The target was a NIPSNAP domain-containing protein from bacteria, possibly a single domain of it.

Target sequence: MAMEFLRRTALTFAAALVFANVPQLAAASEQQPAVHQLRIYEIFDNNKQAFHERFRDHAMRIMAKYDFKIVAQWETRHEGRTEFVYLLQWPDRATLTDRWAKFMADQEWAAIKKRTAAQHGQLVGNIEDRVLTVQDYSPTQVFQ

Starting minibinder: MTFIERLKADPNALARFIREMERVLGRMEARRARRGDAAGDEEYRALKEFYSELLVYLEERRGS

Modelled complex:
Amino acid sequence: MAMEFLRRTALTFAAALVFANVPQLAAASEQQPAVHQLRIYEIFDNNKQAFHERFRDHAMRIMAKYDFKIVAQWETRHEGRTEFVYLLQWPDRATLTDRWAKFMADQEWAAIKKRTAAQHGQLVGNIEDRVLTVQDYSPTQVFQ
Amino acid sequence: MTFIERLKADPNALARFIREMERVLGRMEARRARRGDAAGDEEYRALKEFYSELLVYLEERRGS
């Protein structure tokens, strides 16, 4: 009787201590919510040089004005099409949404797109846009 | 609903219209190369300007 009572009381107290510490562990684990964004553009062999020039000389500079962090950029071939691929890093999804809206509203960027459309025709085809969750086991979780 | 608003609401119609404009522009460009650029200059510039605006709209809708 007395040993059963003490054992039940000890288990209840230990369970309360575990629950009391759970919120602190959850708060501590939320400190690195880096968001990655993968962009895949269809580009065209007949004018891809003009696309690369526009991205290198204009888009990157204007993106930097709105705090875009471009991690890397590649060209590849996929299913008979040429693709331009780049990776962005954001501190969170809300920042991603806000800065993209500002970039897309930029008047210098609008004027550059109009000029290149007049000079070269269509530079960009379909676009795929993927917001990525960084995995804890990734060798790199935050790019500098 | 305006013609432009109808094109914006129907991606397949927009794509078909852009292809037709490219054919028309191509024929105009071929004639200008053979004859010089005086004939039809105002019509060509207007159509090219409109085409360029539709291309920008399409690119922005796709996310660039």

All structures and outcomes described here were predicted by computation, and none was measured.

## Step 1

E53L, R62K and G63I were computed to be strongly unfavorable. In the starting binder, Glu53 in helix 3 formed a salt bridge with target Lys114. In the binder's C-terminal tail, Arg62 rested on target Gly125 and Ile127, and Gly63 made a backbone hydrogen bond to target Arg39. The variant had no reliable placement, so its contacts were unknown.

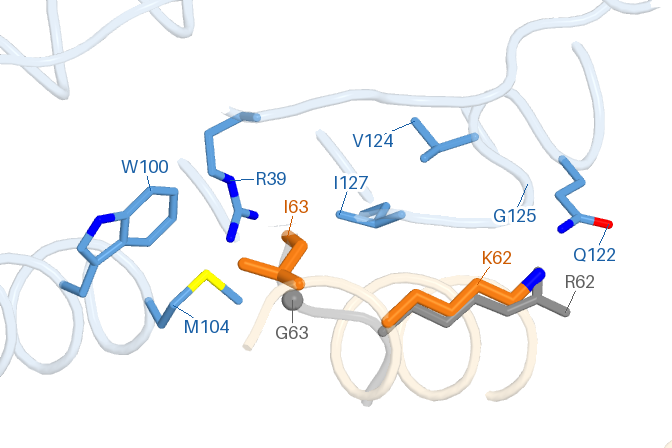
R62K and G63I near target Arg39, Gly125 and Ile127, with old side chains gray, new ones orange and target residues blue. Only one of the repeated predictions is pictured each time, with dashes for its possible hydrogen bonds; the text counts only contacts that most of the models share.

## Step 2

V56K with S64D, again made on the starting design, was computed to be highly unfavorable. Binder Val56 had lain against target Lys113 and Lys114, and binder Ser64 against target Tyr41. A lysine beside two target lysines may have been repelled, but no dependable pose emerged to show it.

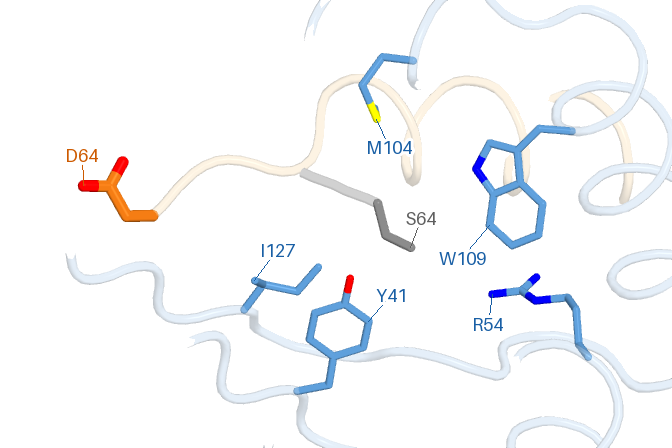
S64D overlaid on the earlier pose, near target Tyr41 and Arg54.

## Step 3

The prediction for L58H, E60Y and G63W was very unfavorable. Binder Leu58 had only grazed target Gln122, whereas binder Glu60 had contacted target Met104 and paired with Lys113. Two new aromatic rings may have crowded this region, though the variant's position was uncertain.

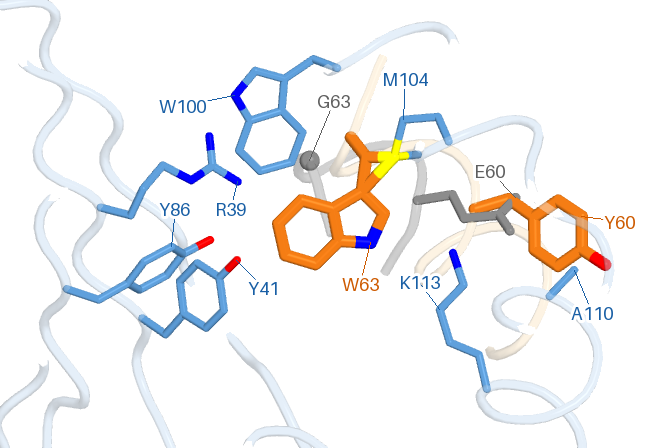
G63W and E60Y with target Arg39, Trp100, Met104 and Lys113.

## Step 4

Y51L, E59Y and R62M together were computed to be markedly unfavorable. Binder Tyr51 had made little contact, but Glu59 had formed a salt bridge with target Arg54. Tyrosine cannot supply that charge, which may partly explain why no convincing complex was found.

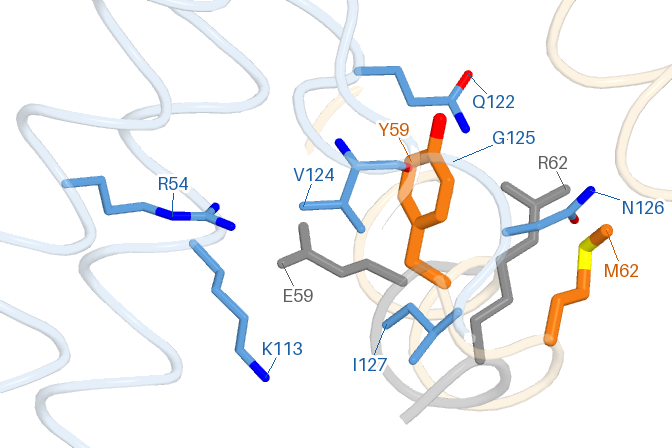
E59Y and R62M overlaid on the earlier pose, near target Arg54, Val124 and Ile127.

## Step 5

E49A, L55V and G63K also came out strongly unfavorable. They removed the binder glutamate at 49 that had paired with target Lys114 and shortened a leucine lying on target Ala117, Gly121 and Gln122. The added lysine might also have been repelled by target Arg39. The pose was unresolved.

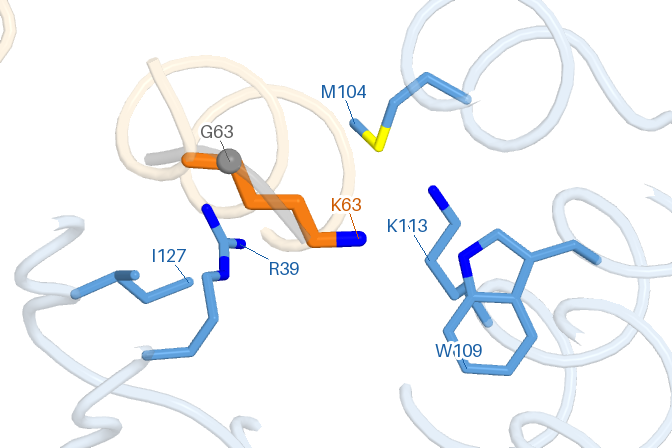
G63K overlaid on the earlier pose, near target Arg39 and Lys113.

## Step 6

Pairing L55V with E59M was computed to be very unfavorable. No trustworthy pose remained. Reduced packing at binder position 55 and loss of the charge facing target Arg54 were both plausible causes.

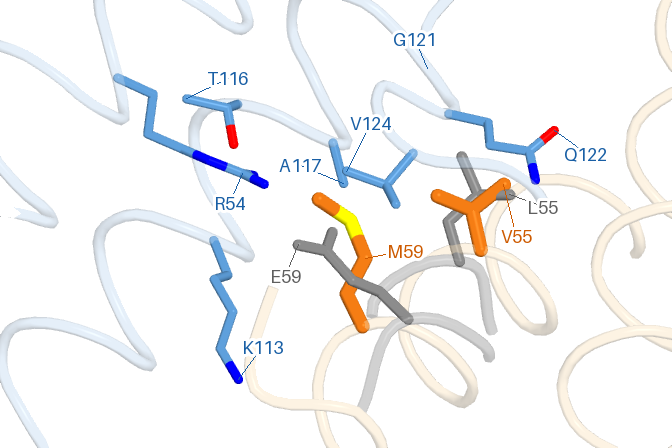
E59M and L55V with target Arg54, Ala117 and Gln122.

## Step 7

For E53A, E59A and R62V, the computed effect was large and unfavorable. The alanines removed the binder's acidic partners for target Lys114 and Arg54 at these positions, probably a poor trade against a basic surface. The variant could not be placed with confidence.

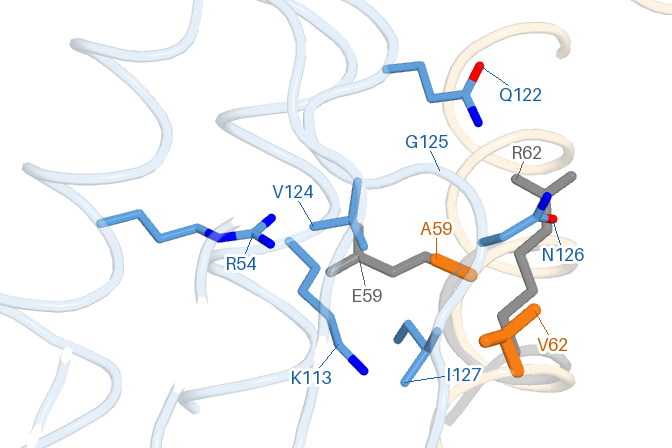
R62V and E59A overlaid on the earlier pose, near target Arg54, Gly125 and Ile127.

## Step 8

L55F and R62Y were computed to be highly unfavorable. Both put rigid rings where flexible binder side chains had lain close to target Gly121 and Gly125. A poor fit was possible, but there were no reliable new contacts to examine.

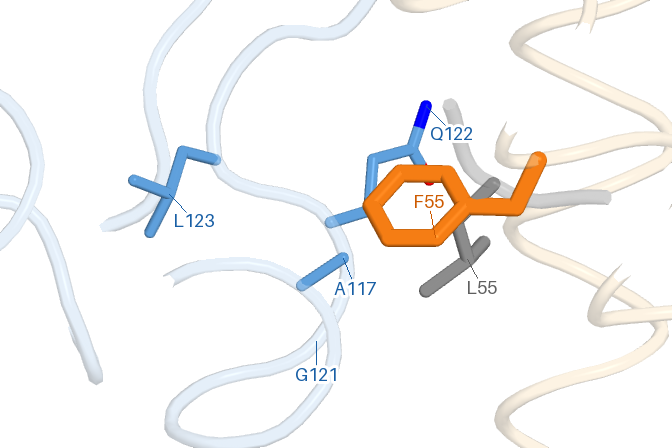
L55F beside target Ala117, Gly121 and Gln122.

## Step 9

V56E plus E60R gave a strongly unfavorable prediction. Binder Val56 had packed against target Lys113 and Lys114, and binder Glu60 had formed a salt bridge with Lys113. Reversing that charge may have caused repulsion, although the pose was undetermined. The starting sequence remained the best design so far.

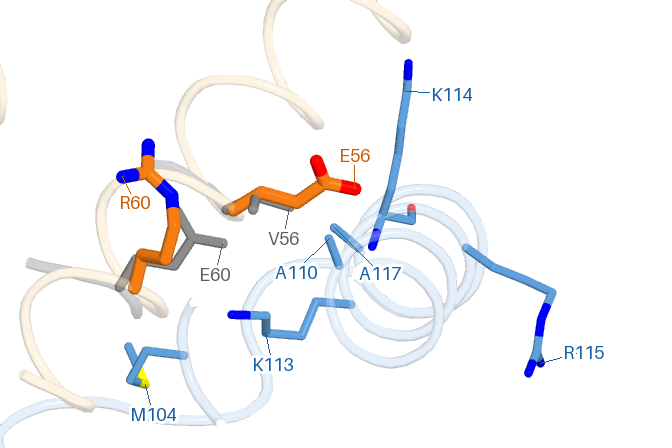
V56E and E60R overlaid on the earlier pose, near target Lys113 and Lys114.

## Step 10

I18V and S64A were computed to be favorable, and both were carried forward. In binder helix 2, Ile18 had lacked a steady contact, whereas Val18 met target Gln122. Binder Ser64 had touched target Tyr41 and made a backbone hydrogen bond to Lys113; Ala64 made one to target Arg54 instead.

The binder also shifted. Its Asn12 gained hydrogen bonds to target Asn126 and the Ile127 backbone, while its Ser52, Glu53 and Val56 lost contacts with target Ala117, Lys114 and Lys113, respectively. Engaging helix 2 apparently outweighed those losses, but neither substitution could be credited alone.

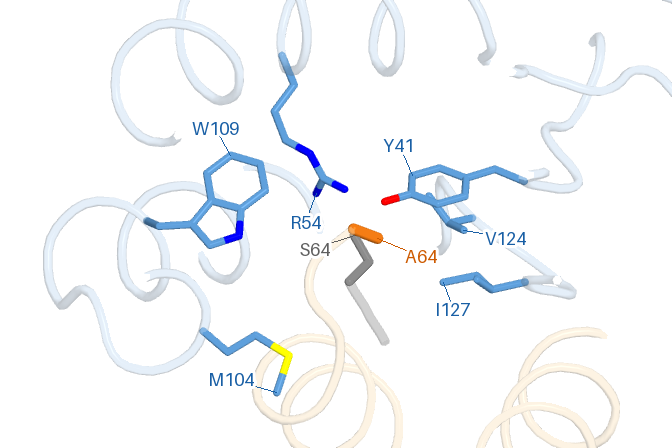
S64A with target Tyr41, Arg54 and Trp109.

## Step 11

Against the new best design so far, M21L and E60A were computed to be neutral and were not kept. Binder position 21 had no lasting contact in either form, and position 60 only brushed target Met104 and Lys113 before and after. Binder Glu59 lost its packing against target Lys113. The charge at 60 seemed dispensable in the shifted pose.

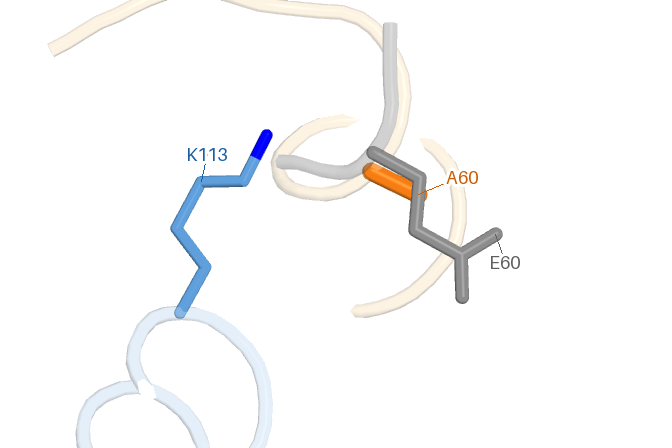
E60A beside target Lys113.

## Step 12

R19Y, R61M and G63M made essentially no computed difference and were set aside. Binder Tyr19 preserved arginine's packing against target Phe44 and its backbone hydrogen bond to Gln122, while position 61 stayed peripheral. Unlike the lightly engaged Gly63, binder Met63 lay against target Trp100 and Met104 and made a backbone hydrogen bond to Arg39. Binder Ala64 lost its bond to target Arg54, perhaps cancelling the gain.

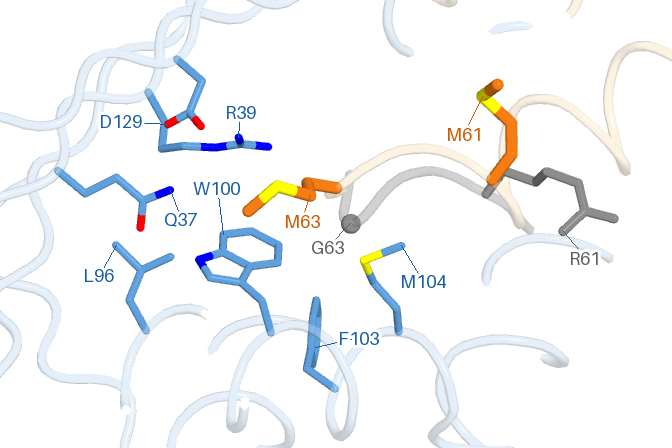
G63M and R61M with target Arg39, Trp100 and Met104.

## Step 13

F50Q, Y51H and V56E were computed to be favorable, and all three entered the best design so far. Binder Val56 had only skimmed target Lys114, but Glu56 formed a salt bridge with it. Neither Gln50 nor His51 held a steady target contact, while binder Glu22 gained packing against target Gln122.

The salt bridge was the most direct explanation, though it was not isolated. V56E had also appeared in the unfavorable step 9, suggesting that its companion substitutions or the pose mattered.

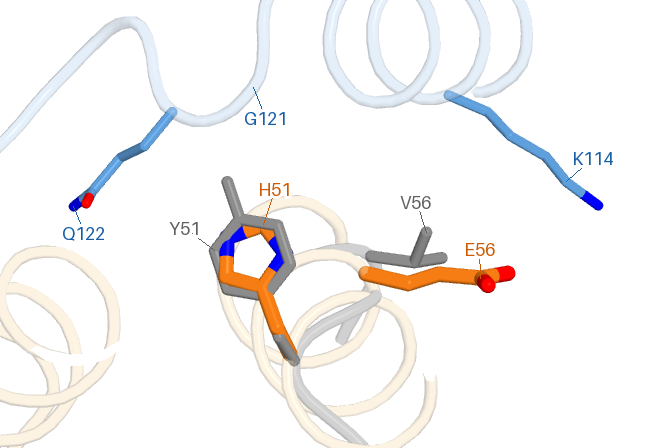
V56E and Y51H with target Lys114, Gly121 and Gln122.

## Step 14

A15S with A64D was computed to be strongly unfavorable. Binder Ala15 had rested on target Gly125, and Ser15 added hydrogen bonds to that residue's backbone and to target Gln122. Binder Asp64 gained salt bridges with target Arg54 and Lys113, but lost alanine's packing against target Phe55 and Phe103 and its backbone hydrogen bonds to Tyr41 and Arg54. The contacts alone did not explain so large a decline; stripping water from a charge near aromatic rings may have been costly.

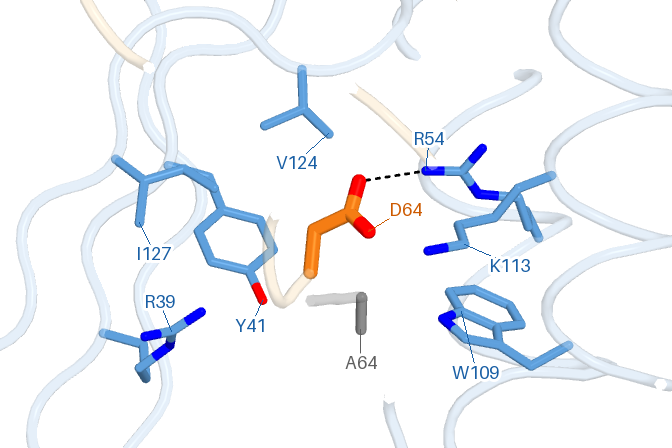
A64D with target Tyr41, Arg54 and Lys113.

## Step 15

The computed outcome of L55I, R62H and A64R was very unfavorable. The binder adopted another pose, with no steady contact at any of these positions. Its Arg62 had hydrogen-bonded to the backbone of target Val124 and Gly125, which the shorter histidine may not have reached. Arginine was probably also too bulky for the space around binder Ala64.

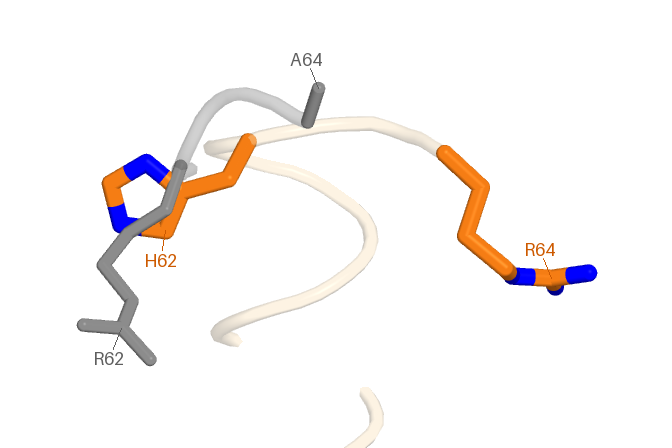
A64R and R62H, with the earlier binder superimposed on the variant's pose.

## Step 16

R19E, L55G and R62K were computed to be highly unfavorable. In an altered pose, binder Glu19 no longer met target Phe44, Gly55 lost the leucine's packing, and Lys62 made only glancing contacts. Glycine may have destabilized helix 3, and lysine keeps arginine's charge without its broad array of hydrogen-bond donors.

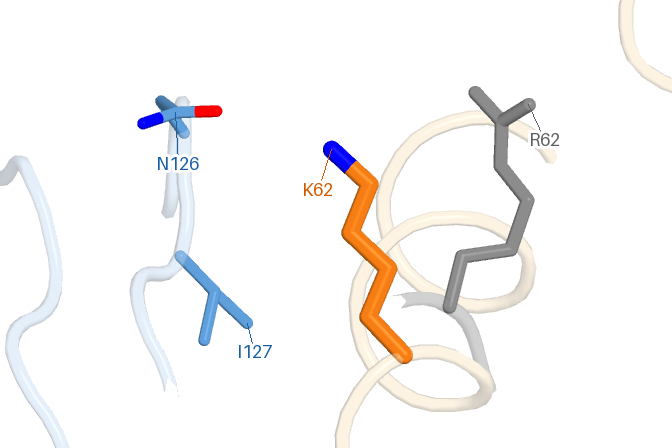
R62K near target Asn126 and Ile127, with the earlier binder superimposed on the variant's pose.

## Step 17

N12V, R62F and A64W produced a markedly unfavorable prediction. The binder lost the polar side chains that had bonded to the target's Val124 to Ile127 stretch, and tryptophan probably overfilled position 64. No credible pose was available to test either idea.

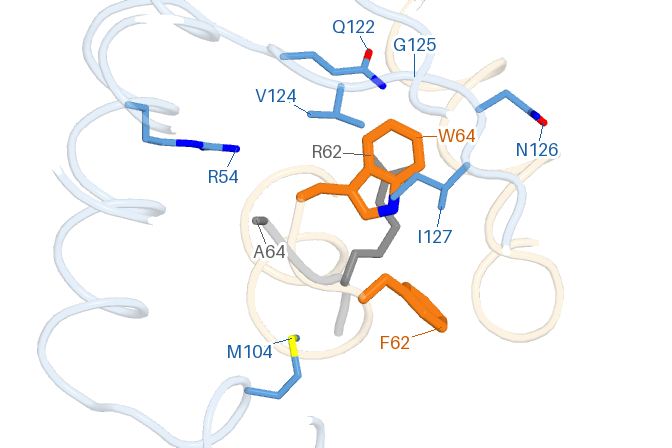
A64W and R62F overlaid on the earlier pose, near target Arg54, Val124 and Ile127.

## Final design and lessons

The best design overall came from step 13 and carried I18V, F50Q, Y51H, V56E and S64A. It was computed to be far more favorable than the start, with a confidently predicted interface.

Final sequence: MTFIERLKADPNALARFVREMERVLGRMEARRARRGDAAGDEEYRALKEQHSELLEYLEERRGA

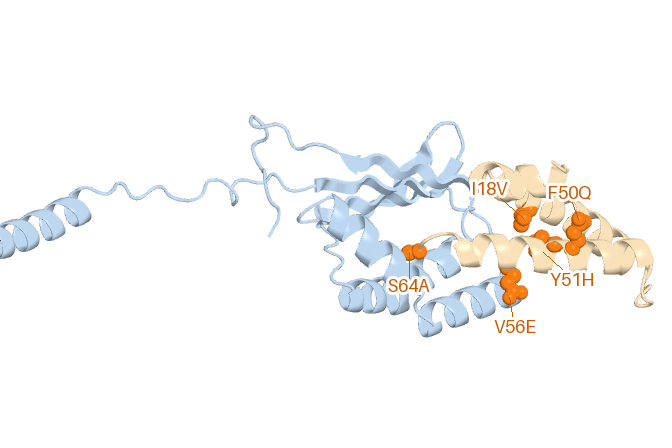
The whole final complex, with the target pale blue, the binder pale orange and side chains that differ from the start as orange spheres.

The predictions favored a binder that engaged the target's Gly121 to Ile127 stretch with two helices and its tail. On the binder, this meant hydrogen-bonding side chains at Asn12, Glu22 and Arg62, and aliphatic ones at Ala15, Val18 and Leu55. Acidic Glu56 and Glu59 complemented target Lys114 and Arg54. Either arginine or tyrosine at binder position 19 could cover target Phe44, and a small Ala64 fitted against target Phe55 and Phe103.

The predictions disfavored charged or bulky residues at binder position 64, and every variant that replaced Leu55, Glu59 or Arg62. Those substitutions always came with others, so the case for preserving each residue remained an inference.